The target is the divalent-cation tolerance protein CutA.

Target sequence: MSRYLIEVPHEEDTVACARVVRIFLTSGSHFLSNADWGCEDGEHYAWIIMEADSREEARTILPPAFRQQARIINLNKFTVEEIDDILRYHRQPVAAT

Starting minibinder: SSKELVAFLKRVEHSDRLFNRFVELVAQRMGVSESEIEDINLGLMLHDFILVAQDPSYAPEMEAEMSPEEIRAVGEALAELAAEEAANQ

Here is the predicted structure of the unmutated complex.
């Protein structure tokens, strides 16, 4: 129904990262086994993009140990038409702040 | 049995109810509140127990990552959790 990004932080230590990766890979879950990892780029997170009916359904894909610290983001795509409609309704320059 | 132990520990790793109870029991044995327990760290410790249960040659690696007090507290908490589950069957 909706598209979610699941972002799971982990400790930056190489061994700690590898242990979290092992938990995901041995879980038996397609989503966990196909997580993307930023560790080699210095971004100590796992990321999963999936469709779910709710934020809480998306959160439950994670093993319990990882749910509280996970950030769940509802993702949207835009078209130029949608953005043009937004800009047209405001009838003003892009706001500076 | 070793196979039954591994299956049980994997259920704790993937069940909200069992994992939350595991956190409570560890907090009690360490004399801290549950809010002082970092769930990810406990998840890693649980996974070490799974690895050792599957292959005892991983015990030195667990001992490198966990203090003797942590190993005792986590092991006792898991044993108590298993006893609670057996009594509820």
């Amino acid at each position: 129904m909706s598209r979610y990004l699941i972002e799971v932080p982990h400790e930056e230590d190489t061994v700690a990262c590898a242990r979290v990766v092992r938990i995901f890979l041995t879980s038996g879950s397609h989503f966990l086994s196909n997580a993307d990892w930023g560790c080699e780029d210095g971004e100590h997170y796992a990321w999963i993009i999936m469709e779910a009916d709710s934020r809480e359904e998306a959160r439950t894909i994670l093993p319990p140990a990882f749910r509280q610290q996970a950030r769940i983001i509802n993702l949207n795509k835009f078209t130029v038409e949608e953005i043009d409609d937004i800009l047209r309704y405001h009838r003003q320059p892009v706001a500076a702040t | 049995s070793s196979k039954e132990l591994v299956a049980f520990l994997k259920r704790v790793e993937h069940s909200d109810r069992l994992f939350n109870r595991f956190v409570e029991l560890v907090a009690q044995r360490m004399g801290v509140s549950e809010s002082e327990i970092e769930d990810i760290n406990l998840g890693l410790m649980l996974h070490d127990f799974i690895l050792v249960a599957q292959d005892p040659s991983y015990a030195p690696e667990m001992e490198a990552e966990m203090s003797p007090e942590e190993i005792r507290a986590v092991g006792e908490a898991l044993a108590e959790l298993a006893a609670e589950e057996a009594a509820n069957q």

All structures and binding effects described here are computed predictions; none has been measured.

What does E13L, in the binder's first helix, do to the starting design? Computed binding is about the same, so the starting design remains the running best. Glutamate and leucine both only graze target I23, P63 and P64, which suggests that a hydrophobic side chain finds little to bury here.

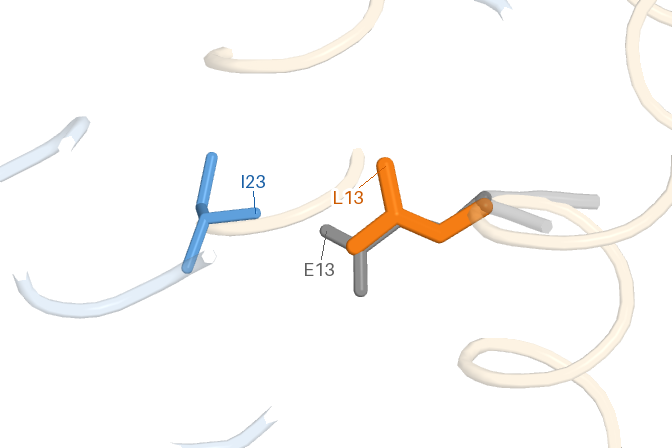
E13L beside target I23, with the old side chain gray, the new one orange and the target blue. In every panel, a dashed line is a polar contact in that particular model; a bond that most other predictions lack is treated as absent in the text.

How does G43K, in the binder's third helix, fare? It is computed to be highly unfavorable and is dropped. The glycine lies just within reach of target I23 and A65, while the lysine design cannot be placed reliably on the target. There may simply be no room for a long, charged side chain.

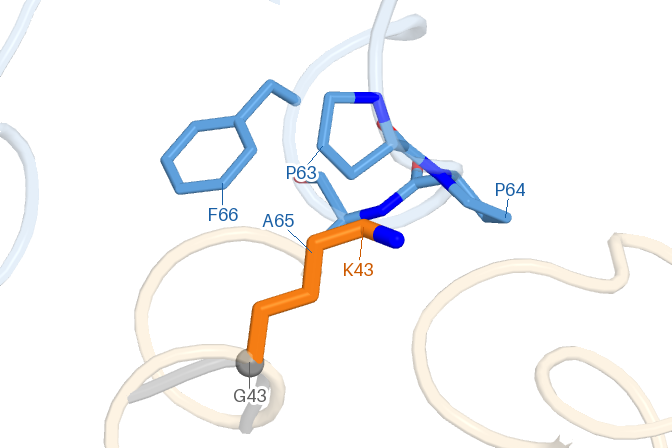
G43K laid onto the earlier pose, with target P63, P64, A65 and F66.

What follows from S15R, in the loop after the binder's first helix? Computed binding falls sharply, and serine stays. It makes only glancing contact with target P64, yet arginine leaves the complex without a dependable pose. Bulk or charge could be responsible, but the contacts do not settle it.

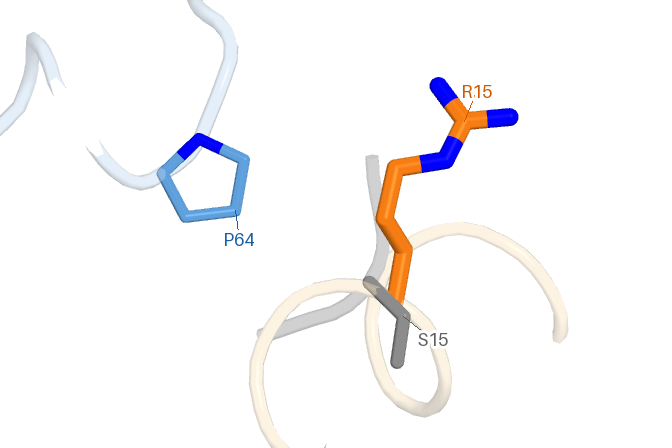
S15R laid onto the earlier pose, near target P64.

What happens with D16I/L44Q, in the binder's second and third helices? This design is expected to be a much weaker binder and is set aside. Binder D16 forms a salt bridge with target R67, and binder L44 rests against target R19, with a backbone hydrogen bond to it. The changes remove a charge and make a hydrophobic contact polar, and no convincing pose emerges. Either could be to blame.

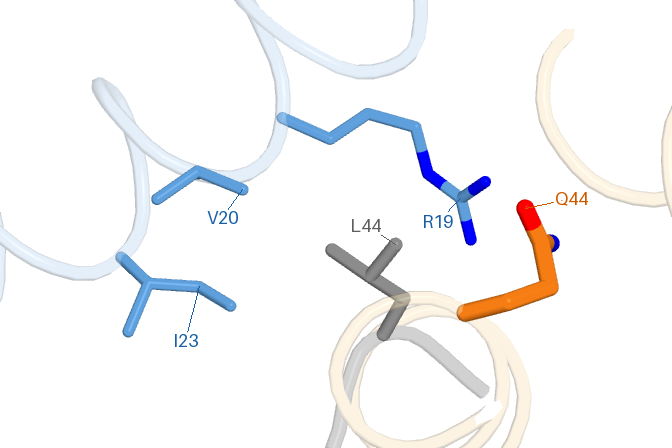
L44Q laid onto the earlier pose, with target R19, V20 and I23.

How does E13Q compare with the starting design? It is predicted to stabilize the complex and becomes the running best. Glutamine brushes target I23, P63 and P64 just as glutamate does, but elsewhere binder E61 gains a salt bridge with target R22. The benefit may be indirect. Losing the negative charge seems insufficient to explain it, since leucine makes no difference.

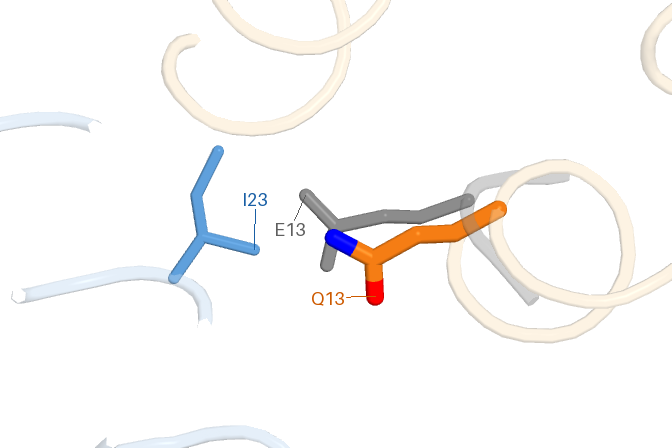
E13Q next to target I23.

With Q13 in place, what is the effect of Y58F in the binder's fourth helix? The design scores far below the running best, so tyrosine is kept. It lightly touches target R22, whereas phenylalanine has no lasting contact with the target. Binder H47 gains a hydrogen bond to that arginine, but binder E61 loses its salt bridge. The tyrosine hydroxyl may help organize this polar patch.

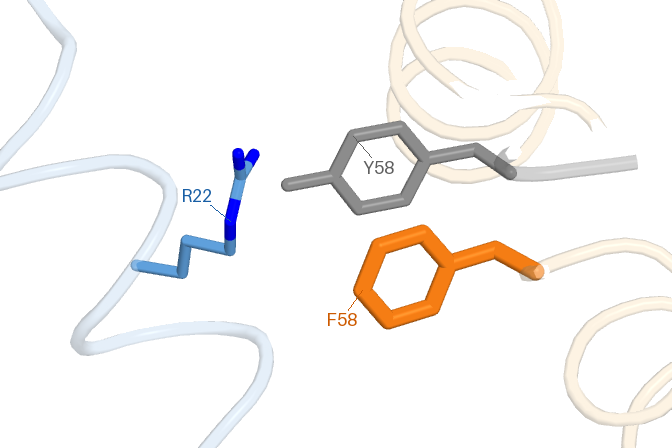
Y58F near target R22.

What about E65P, further along the same helix? It is predicted to destabilize the complex greatly and is discarded. Binder E65 both lies against target R19 and pairs with its charge; proline does neither and tends to distort helices. The bridge from binder E61 to target R22 also goes, and a new hydrogen bond from binder H47 to that arginine evidently does not compensate.

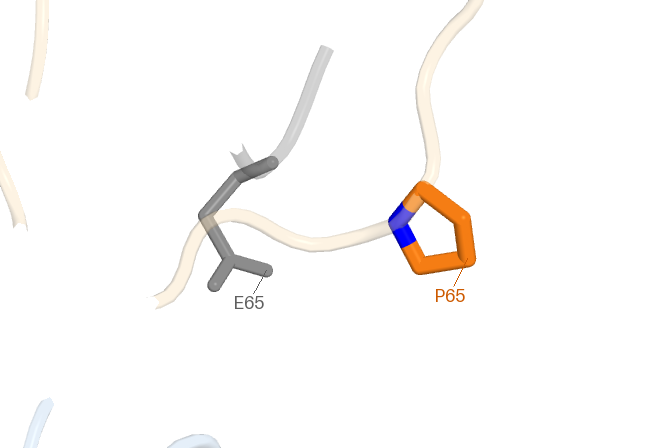
E65P with the old binder laid onto the new pose; no target residue is near enough to be drawn.

Where does S15D/Y58K leave the design? Computed binding goes down steeply, and neither change is kept. Binder D15 skims target P64 as serine does. Binder K58, however, sets a positive charge beside target R22, and the binder's E61 bridge to it disappears. Repulsion is plausible, although the uncharged F58 also loses that bridge, and a cost from D15 cannot be excluded.

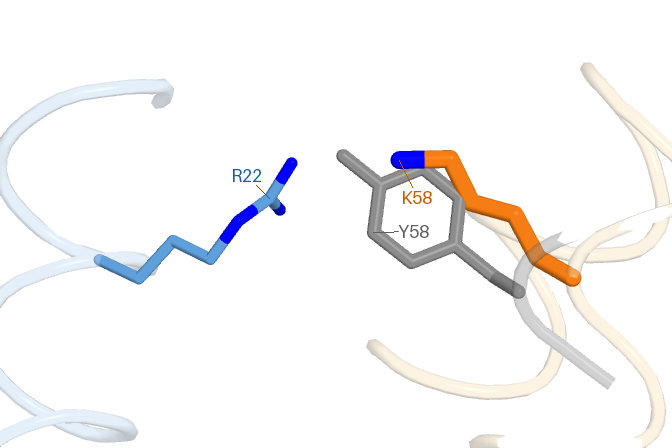
Y58K beside target R22.

How does I40L/E61D, in the binder's third and fourth helices, turn out? The pair is computed to be strongly unfavorable and is not carried forward. Binder I40 packs against target F66 and Q69, but leucine keeps only F66. The shorter D61 no longer bridges to target R22, and binder E65 stops packing against target R19. Binder H14 gains packing with target S27 and P63, and binder L44 regains its backbone hydrogen bond to R19, apparently to little avail. Shape at 40 and reach at 61 may both matter.

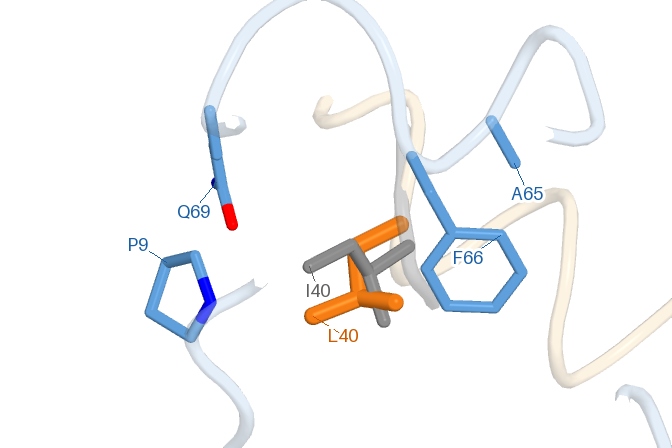
I40L among target P9, A65, F66 and Q69.

What does S15K/E65D do? A weaker binder is expected, so the running best stands. Binder K15 still just touches target P64, and binder D65 preserves both the packing and the salt bridge with target R19. The contacts therefore do not explain the decline, nor can it be assigned to either change.

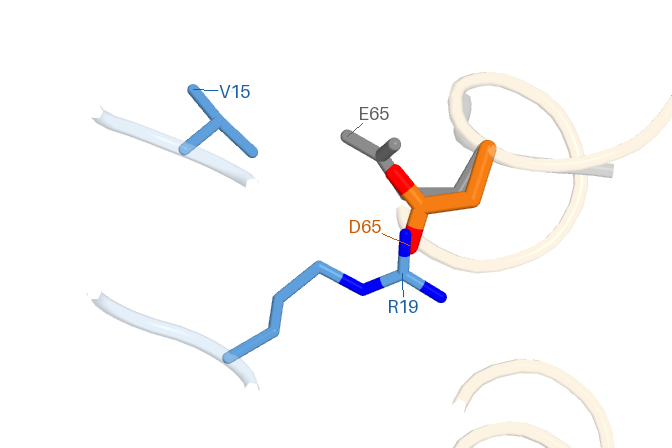
E65D with target V15 and R19.

What happens when the binder takes D16M? Computed binding drops a long way, and aspartate stays. The salt bridge to target R67 is gone and the binder adopts a different pose, with methionine against target M50 and E57 and a backbone hydrogen bond to target E51. This suggests that the original charge pair helps hold the binder in position.

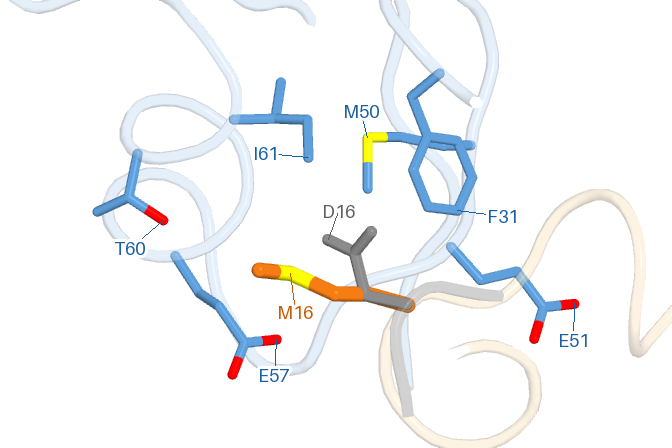
D16M with the old binder laid onto the new pose, among target F31, M50, E51, E57, T60 and I61.

How does I40V/L51E, both in the binder's third helix, compare? It scores far below the running best and is dropped. Valine, like leucine before it, keeps target F66 but loses Q69. Binder L51 only grazes target R22, and the glutamate replacing it forms a salt bridge there, but binder E61 loses its own. The arginine seems to swap partners with no net gain, though the two changes cannot be judged separately.

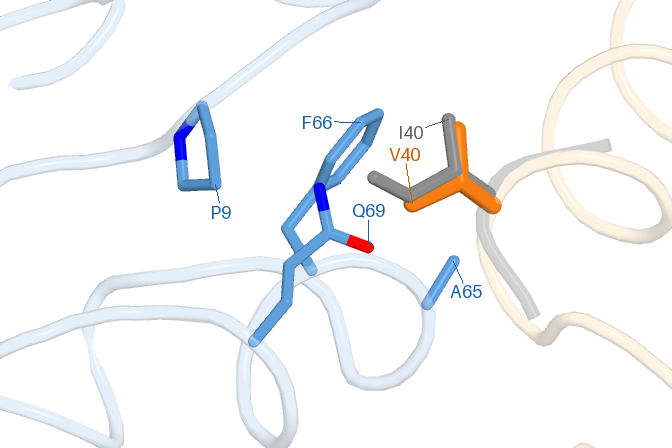
I40V among target P9, A65, F66 and Q69.

What is the result of E38I, in the loop before the binder's third helix? The prediction is a much less stable complex, so glutamate remains. Binder E38 sits near the like charge of target E11; isoleucine removes that pairing and makes slight contact with target Q69. These contacts do not account for the loss. Perhaps a branched hydrophobic residue suits this loop poorly.

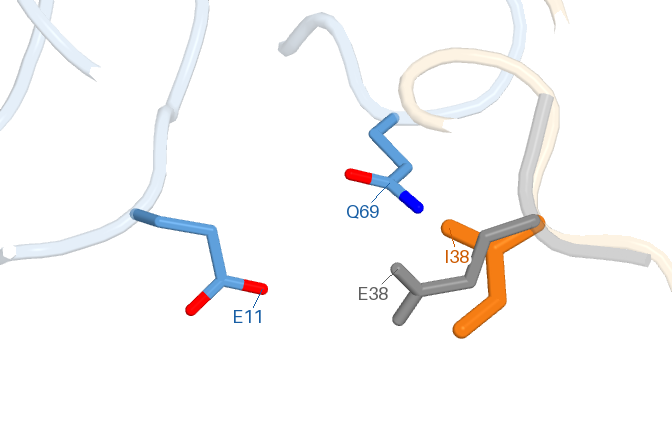
E38I with target E11 and Q69.

How does H14N, in the binder's first helix, fare? Computed binding goes up, and the design with Q13 and N14 becomes the running best. Histidine here is in loose contact with target S27, P63, P64 and R67, and asparagine retains all but S27. No new interaction explains the gain, though a smaller polar residue may fit this edge more easily.

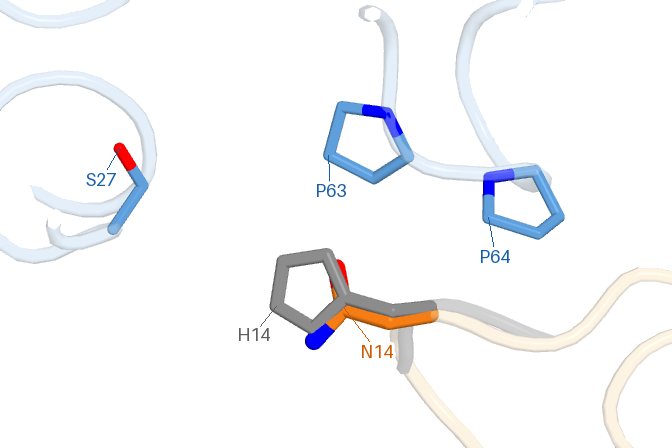
H14N near target S27, P63 and P64.

What comes of H47F, in the binder's third helix? The design is expected to bind far more weakly, and histidine is retained. Histidine packs against target I23, while phenylalanine contacts both I23 and R22. More contact is evidently not enough: the larger, nonpolar ring may crowd the arginine, and it cannot hydrogen-bond as histidine can.

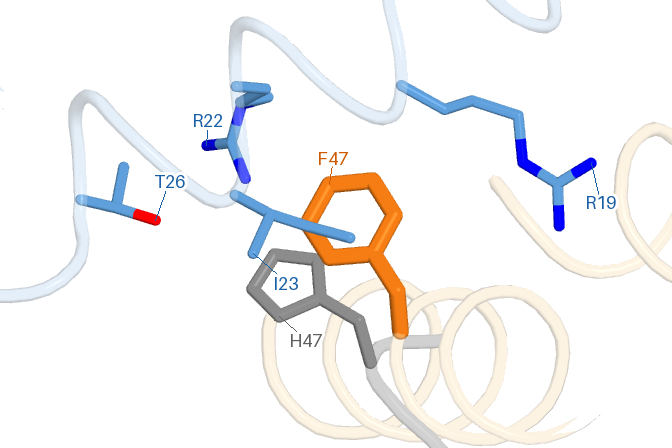
H47F with target R19, R22, I23 and T26.

What does exchanging the acids in D16E/E38D do? It is computed to be favorable, and both changes join the running best. Binder E16 maintains the salt bridge to target R67 with a longer side chain. Binder E38 has no persistent target contact by this stage, whereas D38 hydrogen-bonds to target Q69, despite lying near the negative target E11. The new bond may help, as may the extra reach at 16, but neither change is tested alone.

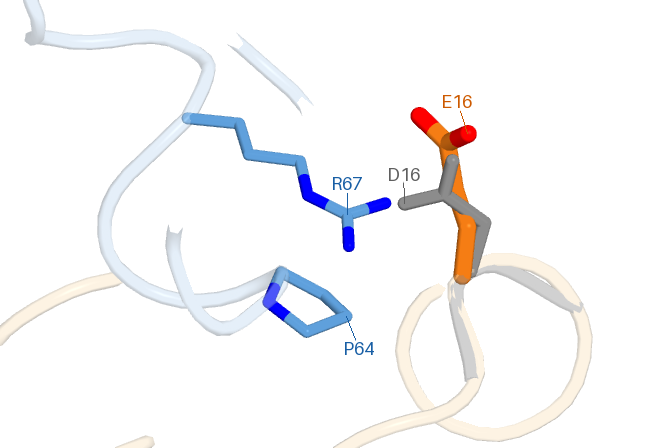
D16E with target P64 and R67.

How does the resulting design respond to E16K? It is predicted to be severely destabilizing, so glutamate stays. Lysine replaces the acidic partner of target R67 with a like charge, and no trustworthy pose is found. Together with the isoleucine and methionine designs, this points to a need for an acid at binder position 16.

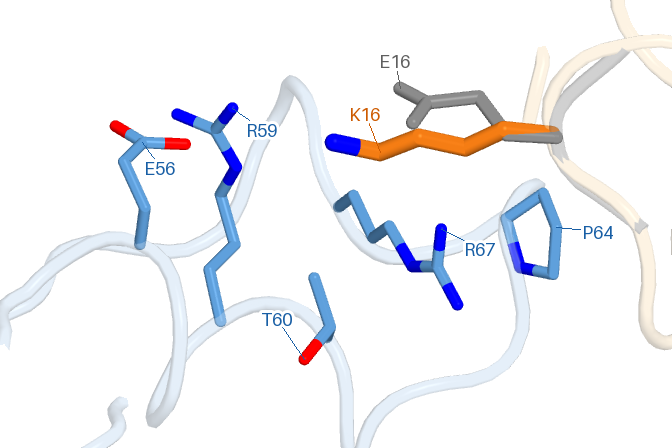
E16K laid onto the earlier pose, with target E56, R59, T60, P64 and R67.

The best design overall carries E13Q/H14N/D16E/E38D. It is expected to be a much stronger binder than the starting design, and its interface is predicted with confidence.

Final sequence: SSKELVAFLKRVQNSERLFNRFVELVAQRMGVSESEIDDINLGLMLHDFILVAQDPSYAPEMEAEMSPEEIRAVGEALAELAAEEAANQ

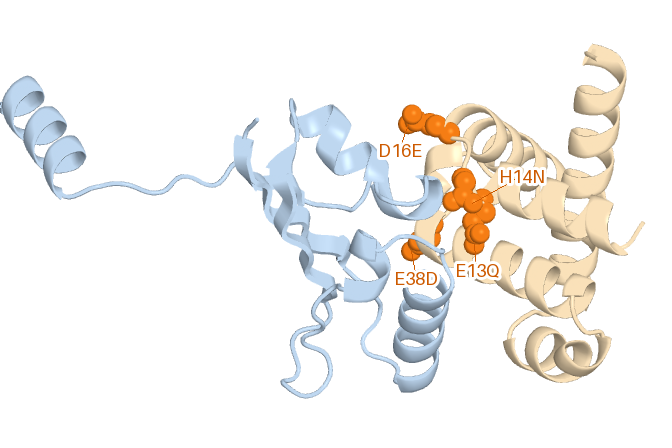
The whole final complex, with the target pale blue, the binder pale orange and side chains that differ from the start as orange spheres.

For this target, the predictions favor acidic side chains facing its arginines: binder E16 with target R67, binder D48 and E65 with target R19, and binder E61 with target R22. Either acid serves at 16, while the designs that shorten 61 or 65 score lower, each alongside another change.

They also favor keeping the close-fitting residues among these charges. Binder I40 packs against target P9, F66 and Q69 and shares a backbone hydrogen bond with target A65. Binder L44 covers target R19 and V20, and binder H47 meets target I23. Binder F19 lies on target P64 and A65, and binder D39 on target A65, although these two, like D48, are never varied. Around the edges, the preferred binder residues are polar: Q13, N14, S15, Y58 and D38, which hydrogen-bonds to target Q69.

The predictions argue against a long side chain at binder G43, a neutral or positive residue at 16, arginine at 15, isoleucine at 38, phenylalanine at 47 or 58, and proline at 65. Changes that cost the bridge between binder E61 and target R22 also deserve caution, since every design that loses it is computed to bind much more weakly, even when a new contact appears.